# Reading Binder Variants Against a Planctomycetota Tail Terminator

Target, a tail terminator from Planctomycetota: MSTVIEITDAVVGALNGHAFSQPFTADRCYVPAFDLKDMKDLHVTVVPRGLEMTTASRSLLQDDVQIDVAVQKKLPADASGDKAAIDVLMGLVQEIADFVRATGRFGDMVWVKTENKPIYSPEHLEQLRQFTAVLTLTLRAMR

Starting binder, the first template: SRLSPEEEEALEYGLAAIRIGERARRKRRRGEPMSPFEEFEADWVERNEPAVLRAYRRARRRR

Every structure and binding outcome below is a computational estimate based on predicted interfaces; none has been measured.

## Gly14Asp + Trp44Tyr + Asn48Asp

Does Gly14Asp + Trp44Tyr + Asn48Asp improve binding, or is it a liability?

Result: It's a predicted liability; the variant ranks worse, so the template stands. On helix 2, Trp44 packs on the target's Phe34 and Leu36, while Tyr44 keeps only Phe34. Asp48 loses Asn48's light touch on the 32–34 loop, and Asp14, on helix 1, merely grazes Phe34. Asp43 also loses its salt bridge with target Arg49. The smaller ring at 44 may contribute, but three substitutions came together.

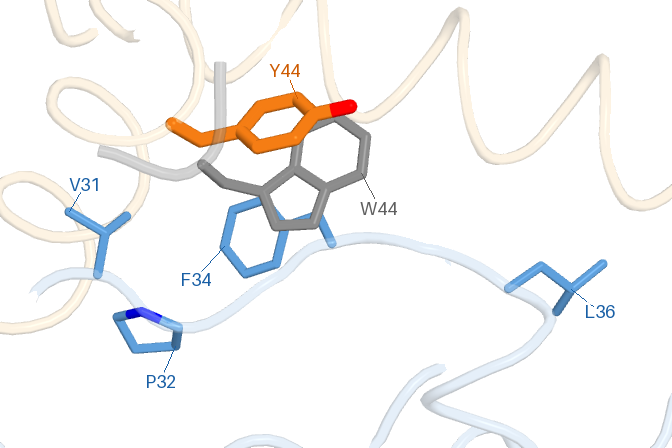
Close-up of Trp44Tyr with target Val31, Pro32, Phe34 and Leu36; the old side chain is gray, the new one orange and the target's residues blue. These views use one predicted model apiece and draw its polar contacts as dashes; a bond that most other predictions lack is treated as absent in the text.

## Ile20Ser + Phe40Val + Asn48Gln

How would Ile20Ser + Phe40Val + Asn48Gln change the interaction with the target?

Result: It would weaken it greatly, by prediction, and the template is kept. In the template, Ile20 on helix 1 packs on target Glu123, Gln127 and Leu128, and Phe40 on helix 2 covers Pro32 and Ala70. The variant has no reliably modelled placement, so its new contacts can't be read. Serine and valine offer less nonpolar surface, a plausible but unisolated cause.

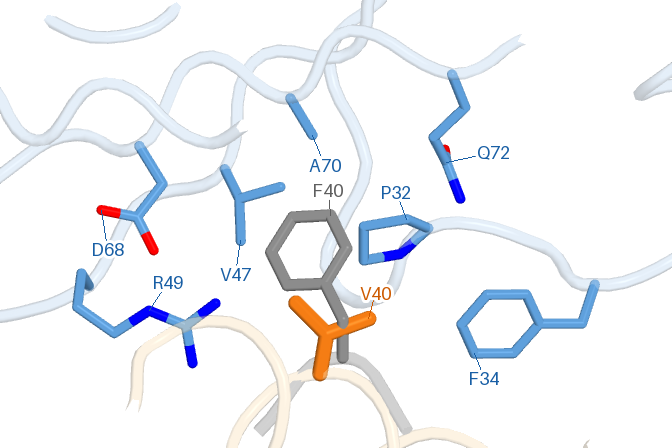
Close-up of Phe40Val with target Pro32, Phe34, Val47, Arg49, Asp68, Ala70 and Gln72.

## Glu9Leu + Phe37Leu + Asp43Met

Does the Glu9Leu + Phe37Leu + Asp43Met variant represent an improvement in binding to the target?

Result: No, a predicted regression; it ranks worse and is set aside. Glu9 (helix 1) gives up its salt bridge with target Lys74, and Asp43 (helix 2) gives up the one with Arg49. Leucine can't replace the charge at 9, nor methionine at 43. Meanwhile Phe37, which spans Pro118, Tyr120, Ser121, Thr132, Ala133 and Val134, becomes a leucine touching only Pro118 and Ser121. The shares of blame can't be separated.

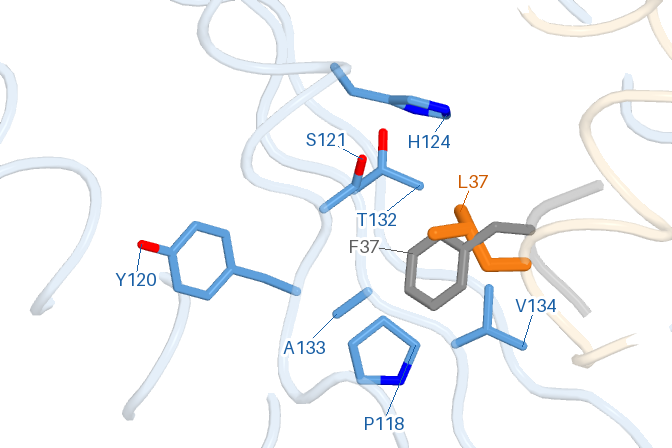
Close-up of Phe37Leu with target Pro118, Tyr120, Ser121, His124, Thr132, Ala133 and Val134.

## Arg23Tyr

Is the Arg23Tyr variant a weaker or stronger partner for the target?

Result: Weaker, it appears from the prediction, and the template is unchanged. Arg23, near the end of helix 1, forms a salt bridge with target Glu123. Tyr23 has no lasting contact. Being neutral, tyrosine can't pair with the acid, which probably explains the loss. Phe40 gains packing on Asp68 and Val134, but evidently not enough to compensate.

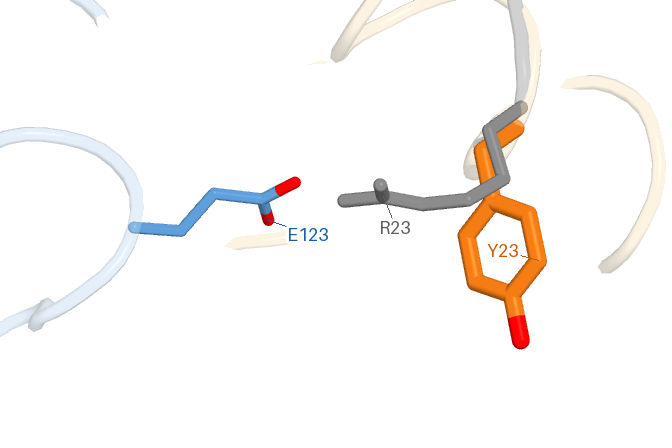
Close-up of Arg23Tyr with target Glu123.

## Asn48Asp

Would ordering Asn48Asp give me a better binder than I have now?

Result: No, an equivalent binder is predicted, so the template stays. Here Asn48, on helix 2, only brushes target Pro32, Ala33 and Phe34, and Asp48 loses even that. With so little at stake, a neutral result is reasonable. Elsewhere Glu9 trades packing on Lys74 for Leu36, and Tyr13 trades Met39 for Asp35. This substitution alone therefore seems unlikely to account for the earlier triple variant's loss.

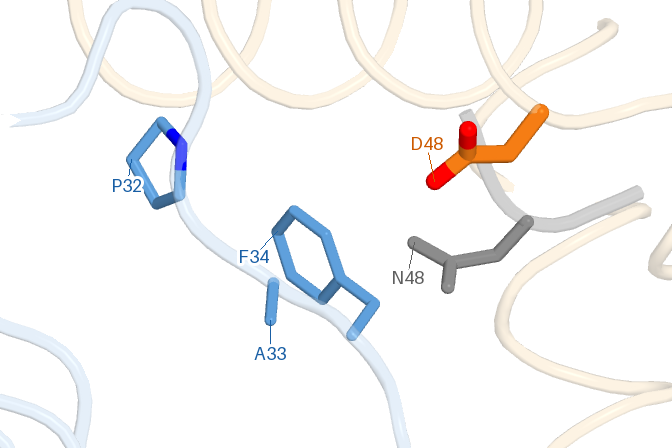
Close-up of Asn48Asp with target Pro32, Ala33 and Phe34.

## Pro36Leu

Is binding gained or reduced with Pro36Leu?

Result: Reduced, and by a large predicted margin; Pro36 remains. This residue, in helix 2, packs on target Val134, and so does Leu36 of the variant. The only other listed change is that Tyr13 loses its packing on Met39. These contacts don't explain so large a drop.

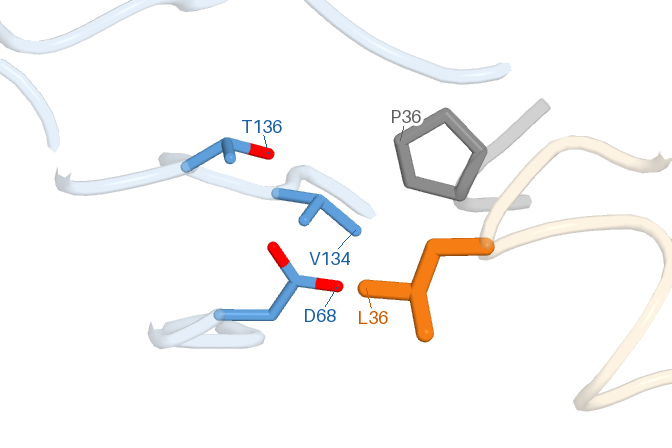
Close-up of Pro36Leu with target Asp68, Val134 and Thr136.

## Ala16Phe

Does Ala16Phe improve binding, or is it a liability?

Result: It's a severe liability, by prediction, and isn't carried forward. Ala16 sits on helix 1, lightly touching target Gln127 and Leu128. Phe16 packs firmly on both, yet neighboring Ile20 loses Glu123 and Gln127. The likely problem is size: the bulky ring seems to claim room that Ile20 was using. More contact at one position needn't mean a better interface.

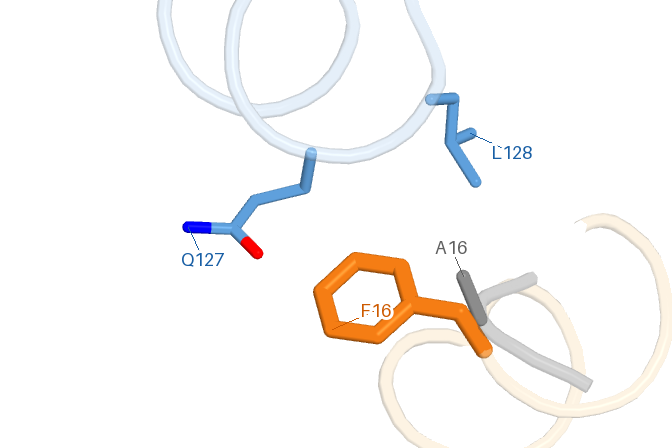
Close-up of Ala16Phe with target Gln127 and Leu128.

## Phe37Trp

How would Phe37Trp change the interaction with the target?

Result: It would weaken it greatly, according to the prediction, so Phe37 is retained. Trp37 still packs on target Pro118, Tyr120, Ser121 and Val134 and adds Ile119, but loses Thr132 and Ala133. Away from the substitution, Glu9 stops packing on Lys74. Tryptophan is also aromatic, so its greater size is the likelier difficulty.

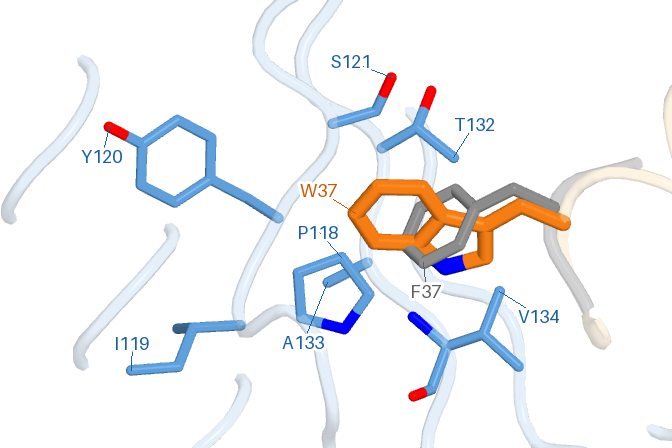
Close-up of Phe37Trp with target Pro118, Ile119, Tyr120, Ser121, Thr132, Ala133 and Val134.

## Ile20Leu + Glu38Asp + Phe40Met

Does the Ile20Leu + Glu38Asp + Phe40Met variant represent an improvement in binding to the target?

Result: Yes, a predicted improvement, and all three substitutions enter the new template. Met40 keeps Phe40's packing on target Pro32, gives up Ala70, and adds Phe34 and Thr132. Leu20 holds Gln127 and Leu128 but lets go of Glu123. Position 38 has no lasting contact before or after. Elsewhere, Ala17 gains Phe34 and Trp44 gains Ala33. Methionine is nonpolar and flexible, which may suit this patch, though the trio's effects aren't separated.

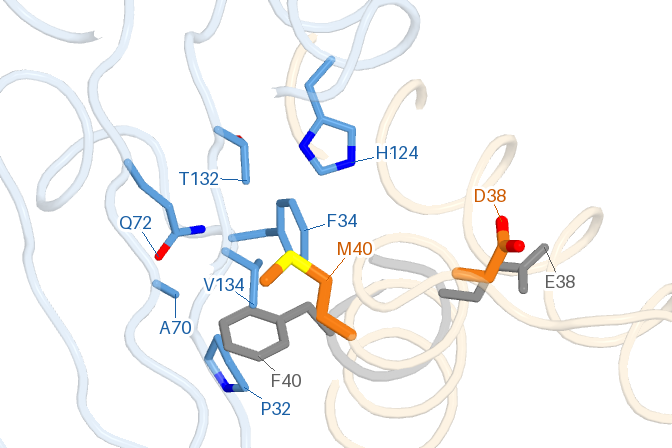
Close-up of Phe40Met and Glu38Asp with target Pro32, Phe34, Ala70, Gln72, His124, Thr132 and Val134.

## Tyr13Glu + Phe37Leu + Trp44Phe

Is the Tyr13Glu + Phe37Leu + Trp44Phe variant a weaker or stronger partner for the target?

Result: Weaker, it appears from the prediction, and the new template holds. Tyr13, on helix 1, packs on target Phe34, Leu36, Lys74, Leu128 and Gln130 and hydrogen-bonds to Gln130. Glu13 keeps Leu128 and forms a salt bridge with Lys74, but loses the rest. Leu37 drops Tyr120, Ala133 and Val134; Phe44 drops Ala33. Lost aromatic surface is a fair joint explanation, with no single culprit.

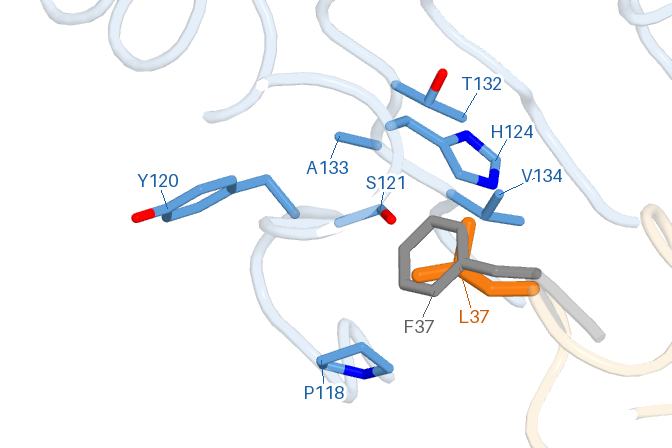
Close-up of Phe37Leu with target Pro118, Tyr120, Ser121, His124, Thr132, Ala133 and Val134.

## Ala17Leu + Arg23Lys + Glu41Asp

Would ordering Ala17Leu + Arg23Lys + Glu41Asp give me a better binder than I have now?

Result: No, an equivalent binder is predicted; the template doesn't change. Leu17 keeps target Phe34 and adds Leu128. Lys23 preserves the salt bridge with Glu123, as its positive charge would allow. Asp41, on helix 2, keeps the hydrogen bond to His124 but loses the packing there, and lies near the like-charged Glu123. Gains and losses may simply offset.

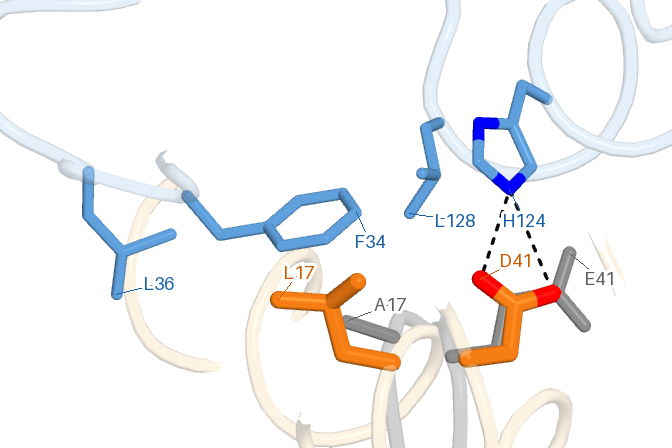
Close-up of Glu41Asp and Ala17Leu with target Phe34, Leu36, His124 and Leu128.

## Glu41Arg

Is binding gained or reduced with Glu41Arg?

Result: Gained, by prediction, and Arg41 joins the template. Glu41 hydrogen-bonds to and packs on target His124. Arg41 gives up that hydrogen bond but packs on both His124 and Leu128. Glu41 lay near the target's Glu123 in the starting model, so reversing its charge plausibly removes a repulsion. Phe37 also gains His124, while Tyr13 trades Phe34 and Leu36 for Met39.

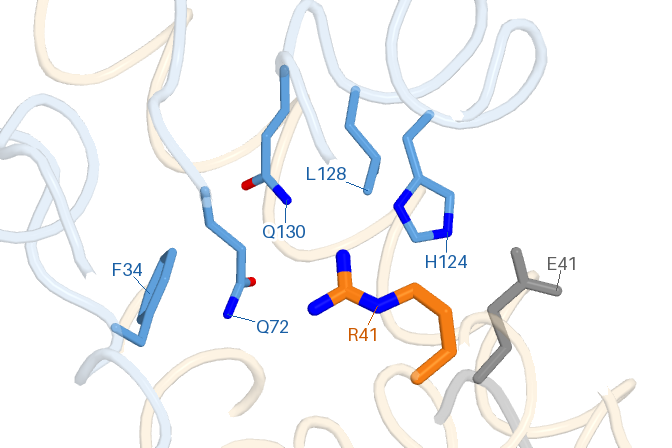
Close-up of Glu41Arg with target Phe34, Gln72, His124, Leu128 and Gln130.

## Trp44Tyr

Does Trp44Tyr improve binding, or is it a liability?

Result: It's a large liability, by prediction, so Trp44 stays. In the current template Trp44 packs on target Val31 and Phe34 and hydrogen-bonds to the backbone of Pro32. Tyr44 packs only on Ala33. Tyrosine's smaller aromatic surface probably fills this site less well. Here the substitution stands alone, so the loss can be assigned to it.

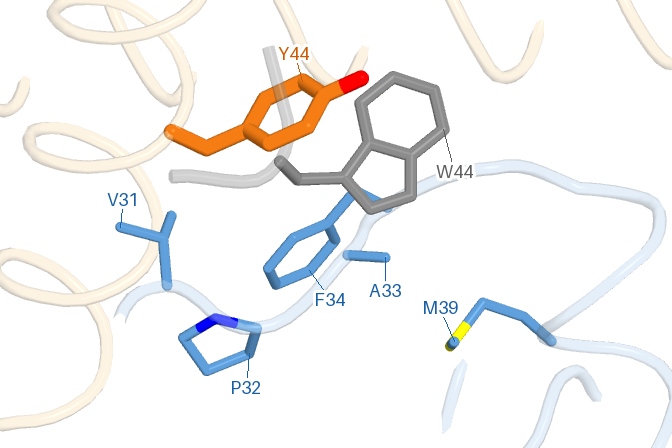
Close-up of Trp44Tyr with target Val31, Pro32, Ala33, Phe34 and Met39.

## Ala10Arg + Leu11Ala + Asn48Lys

How would Ala10Arg + Leu11Ala + Asn48Lys change the interaction with the target?

Result: It would weaken it greatly, the prediction says, and the template is retained. Asn48 now hydrogen-bonds to the backbone of target Pro32 and Phe34; Lys48 loses both bonds and just skims Asp35. Arg10, on helix 1, keeps Leu36 but loses Phe34. Position 11 has no lasting contact either way. Losing Asn48's polar anchor may matter, but the trio hides its share.

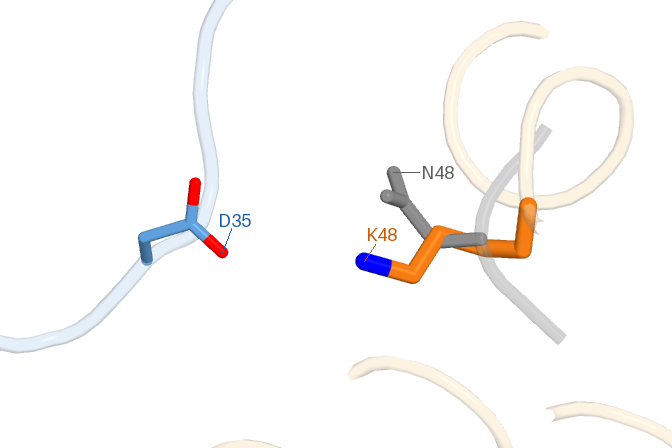
Close-up of Asn48Lys with target Asp35, the old binder laid onto the new pose.

## Glu9Ile + Ala16Gly + Ala17Ser

Does the Glu9Ile + Ala16Gly + Ala17Ser variant represent an improvement in binding to the target?

Result: No, a predicted regression, and a large one; nothing carries forward. Glu9 now forms salt bridges with target Lys40 and Lys74 and packs on Leu36 and Lys74. Neutral isoleucine can't make those salt bridges, a likely contributor. Ala16 and Ala17 have only light contacts. The variant's pose is too uncertain to show what replaces them.

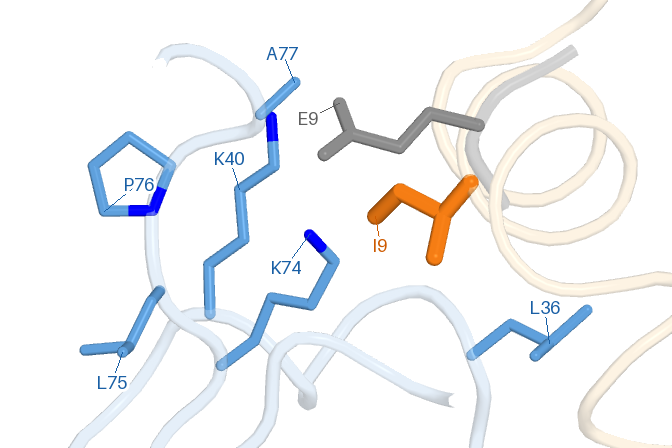
Close-up of Glu9Ile with target Leu36, Lys40, Lys74, Leu75, Pro76 and Ala77.

## Ala10Tyr + Leu20Phe + Glu39Lys

Is the Ala10Tyr + Leu20Phe + Glu39Lys variant a weaker or stronger partner for the target?

Result: Much weaker, it appears from the prediction, leaving the template in place. Ala10 packs on target Phe34 and Leu36, and Leu20 on Glu123, Gln127 and Leu128; Glu39 has no lasting contact. No trustworthy arrangement emerges for the variant. Added bulk at 10 and 20 could be hard to accommodate, but that remains a guess.

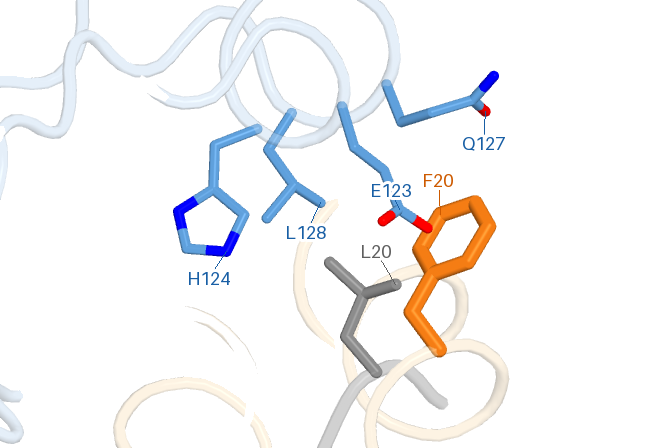
Close-up of Leu20Phe with target Glu123, His124, Gln127 and Leu128.

## Glu9Asp + Leu20Phe + Glu39Ile

Would ordering Glu9Asp + Leu20Phe + Glu39Ile give me a better binder than I have now?

Result: No, a much worse binder is predicted, and the template survives. Asp9 keeps the salt bridge with target Lys74 but loses the one with Lys40, along with its packing on Leu36 and Lys74. Aspartate's shorter side chain may be why. Phe20 keeps all of Leu20's contacts and adds His124, while Ile39 only grazes Arg49. The extra contacts don't rescue the variant.

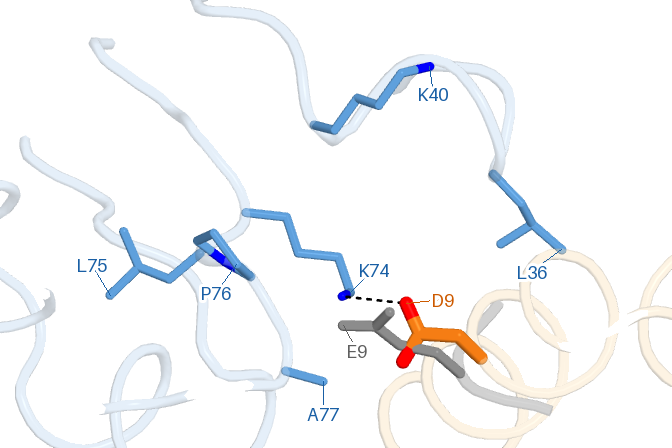
Close-up of Glu9Asp with target Leu36, Lys40, Lys74, Leu75, Pro76 and Ala77.

## Glu9Trp + Ala10Leu + Met40Glu

Is binding gained or reduced with Glu9Trp + Ala10Leu + Met40Glu?

Result: Reduced, by a large predicted margin, so the template stands. The binder adopts a different pose. Trp9 packs on target Pro32, Ala33, Phe34, His124 and Thr132 and hydrogen-bonds to the backbone of Pro32. Leu10 moves to Val31. Glu40 leaves Gln72 and Thr132 for Tyr30 and a salt bridge with Arg28. Replacing nonpolar Met40 with a charge may favor the shift, but the cause isn't isolated.

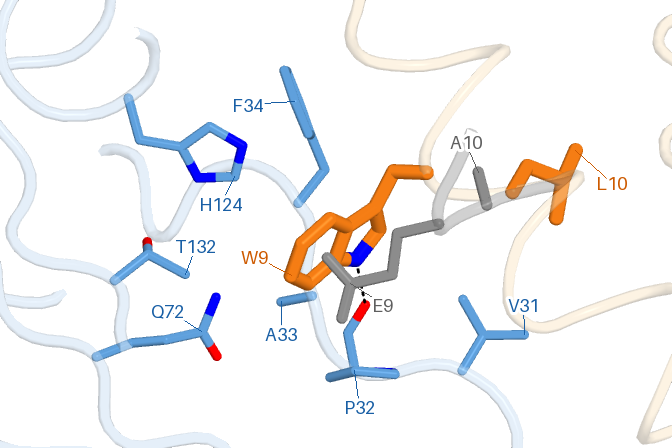
Close-up of Glu9Trp and Ala10Leu with target Val31, Pro32, Ala33, Phe34, Gln72, His124 and Thr132, the old binder laid onto the new pose.

## The Final Template

The best design combines Ile20Leu + Glu38Asp + Phe40Met + Glu41Arg and is predicted to be far better than the start.

Final binder: SRLSPEEEEALEYGLAAIRLGERARRKRRRGEPMSPFDEMRADWVERNEPAVLRAYRRARRRR

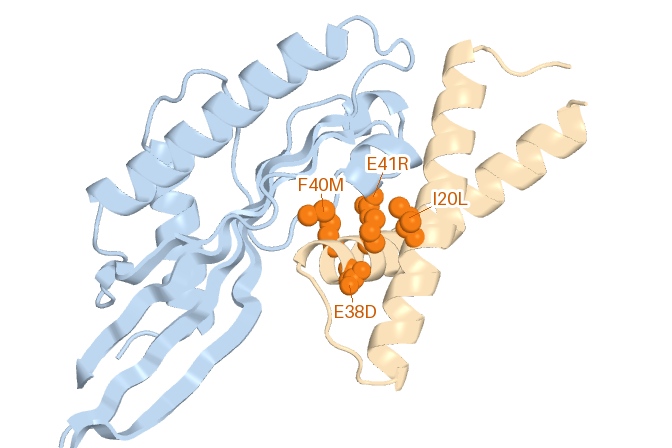
The whole final complex, with the target pale blue, the binder pale orange and the side chains that differ from the start as orange spheres.

## What This Target Wants from a Binder

The predictions favor two helices with aromatic anchors. Trp44 belongs against the target's Val31–Phe34 loop; tyrosine alone costs a great deal. Phe37 suits the surface around Pro118, Ser121 and Val134: tryptophan alone does far worse, and leucine appears only in losing combinations. Tyr13 looks valuable beside Lys74, Leu128 and Gln130, though its one replacement was never tested alone.

Charge should complement the target. A positive residue at 23 faces Glu123, and arginine at 41 has the clearest support of any gain. Glu9 serves Lys40 and Lys74; every variant replacing it ranks lower, always alongside other substitutions.

Nonpolar side chains seem best at 20 and 40, where leucine and methionine arrived together in a winning trio. Small residues look sensible at 10 and 16, with direct evidence only against phenylalanine at 16. Pro36 is worth keeping, for reasons the contacts don't reveal. Asn48 bonds to the loop backbone in the final model; aspartate was neutral there in the starting template, but hasn't been tested alone in the final one.

What to avoid, then, is bulk forced into close-packed positions, lost charge pairs, and the assumption that more contacts mean stronger predicted binding.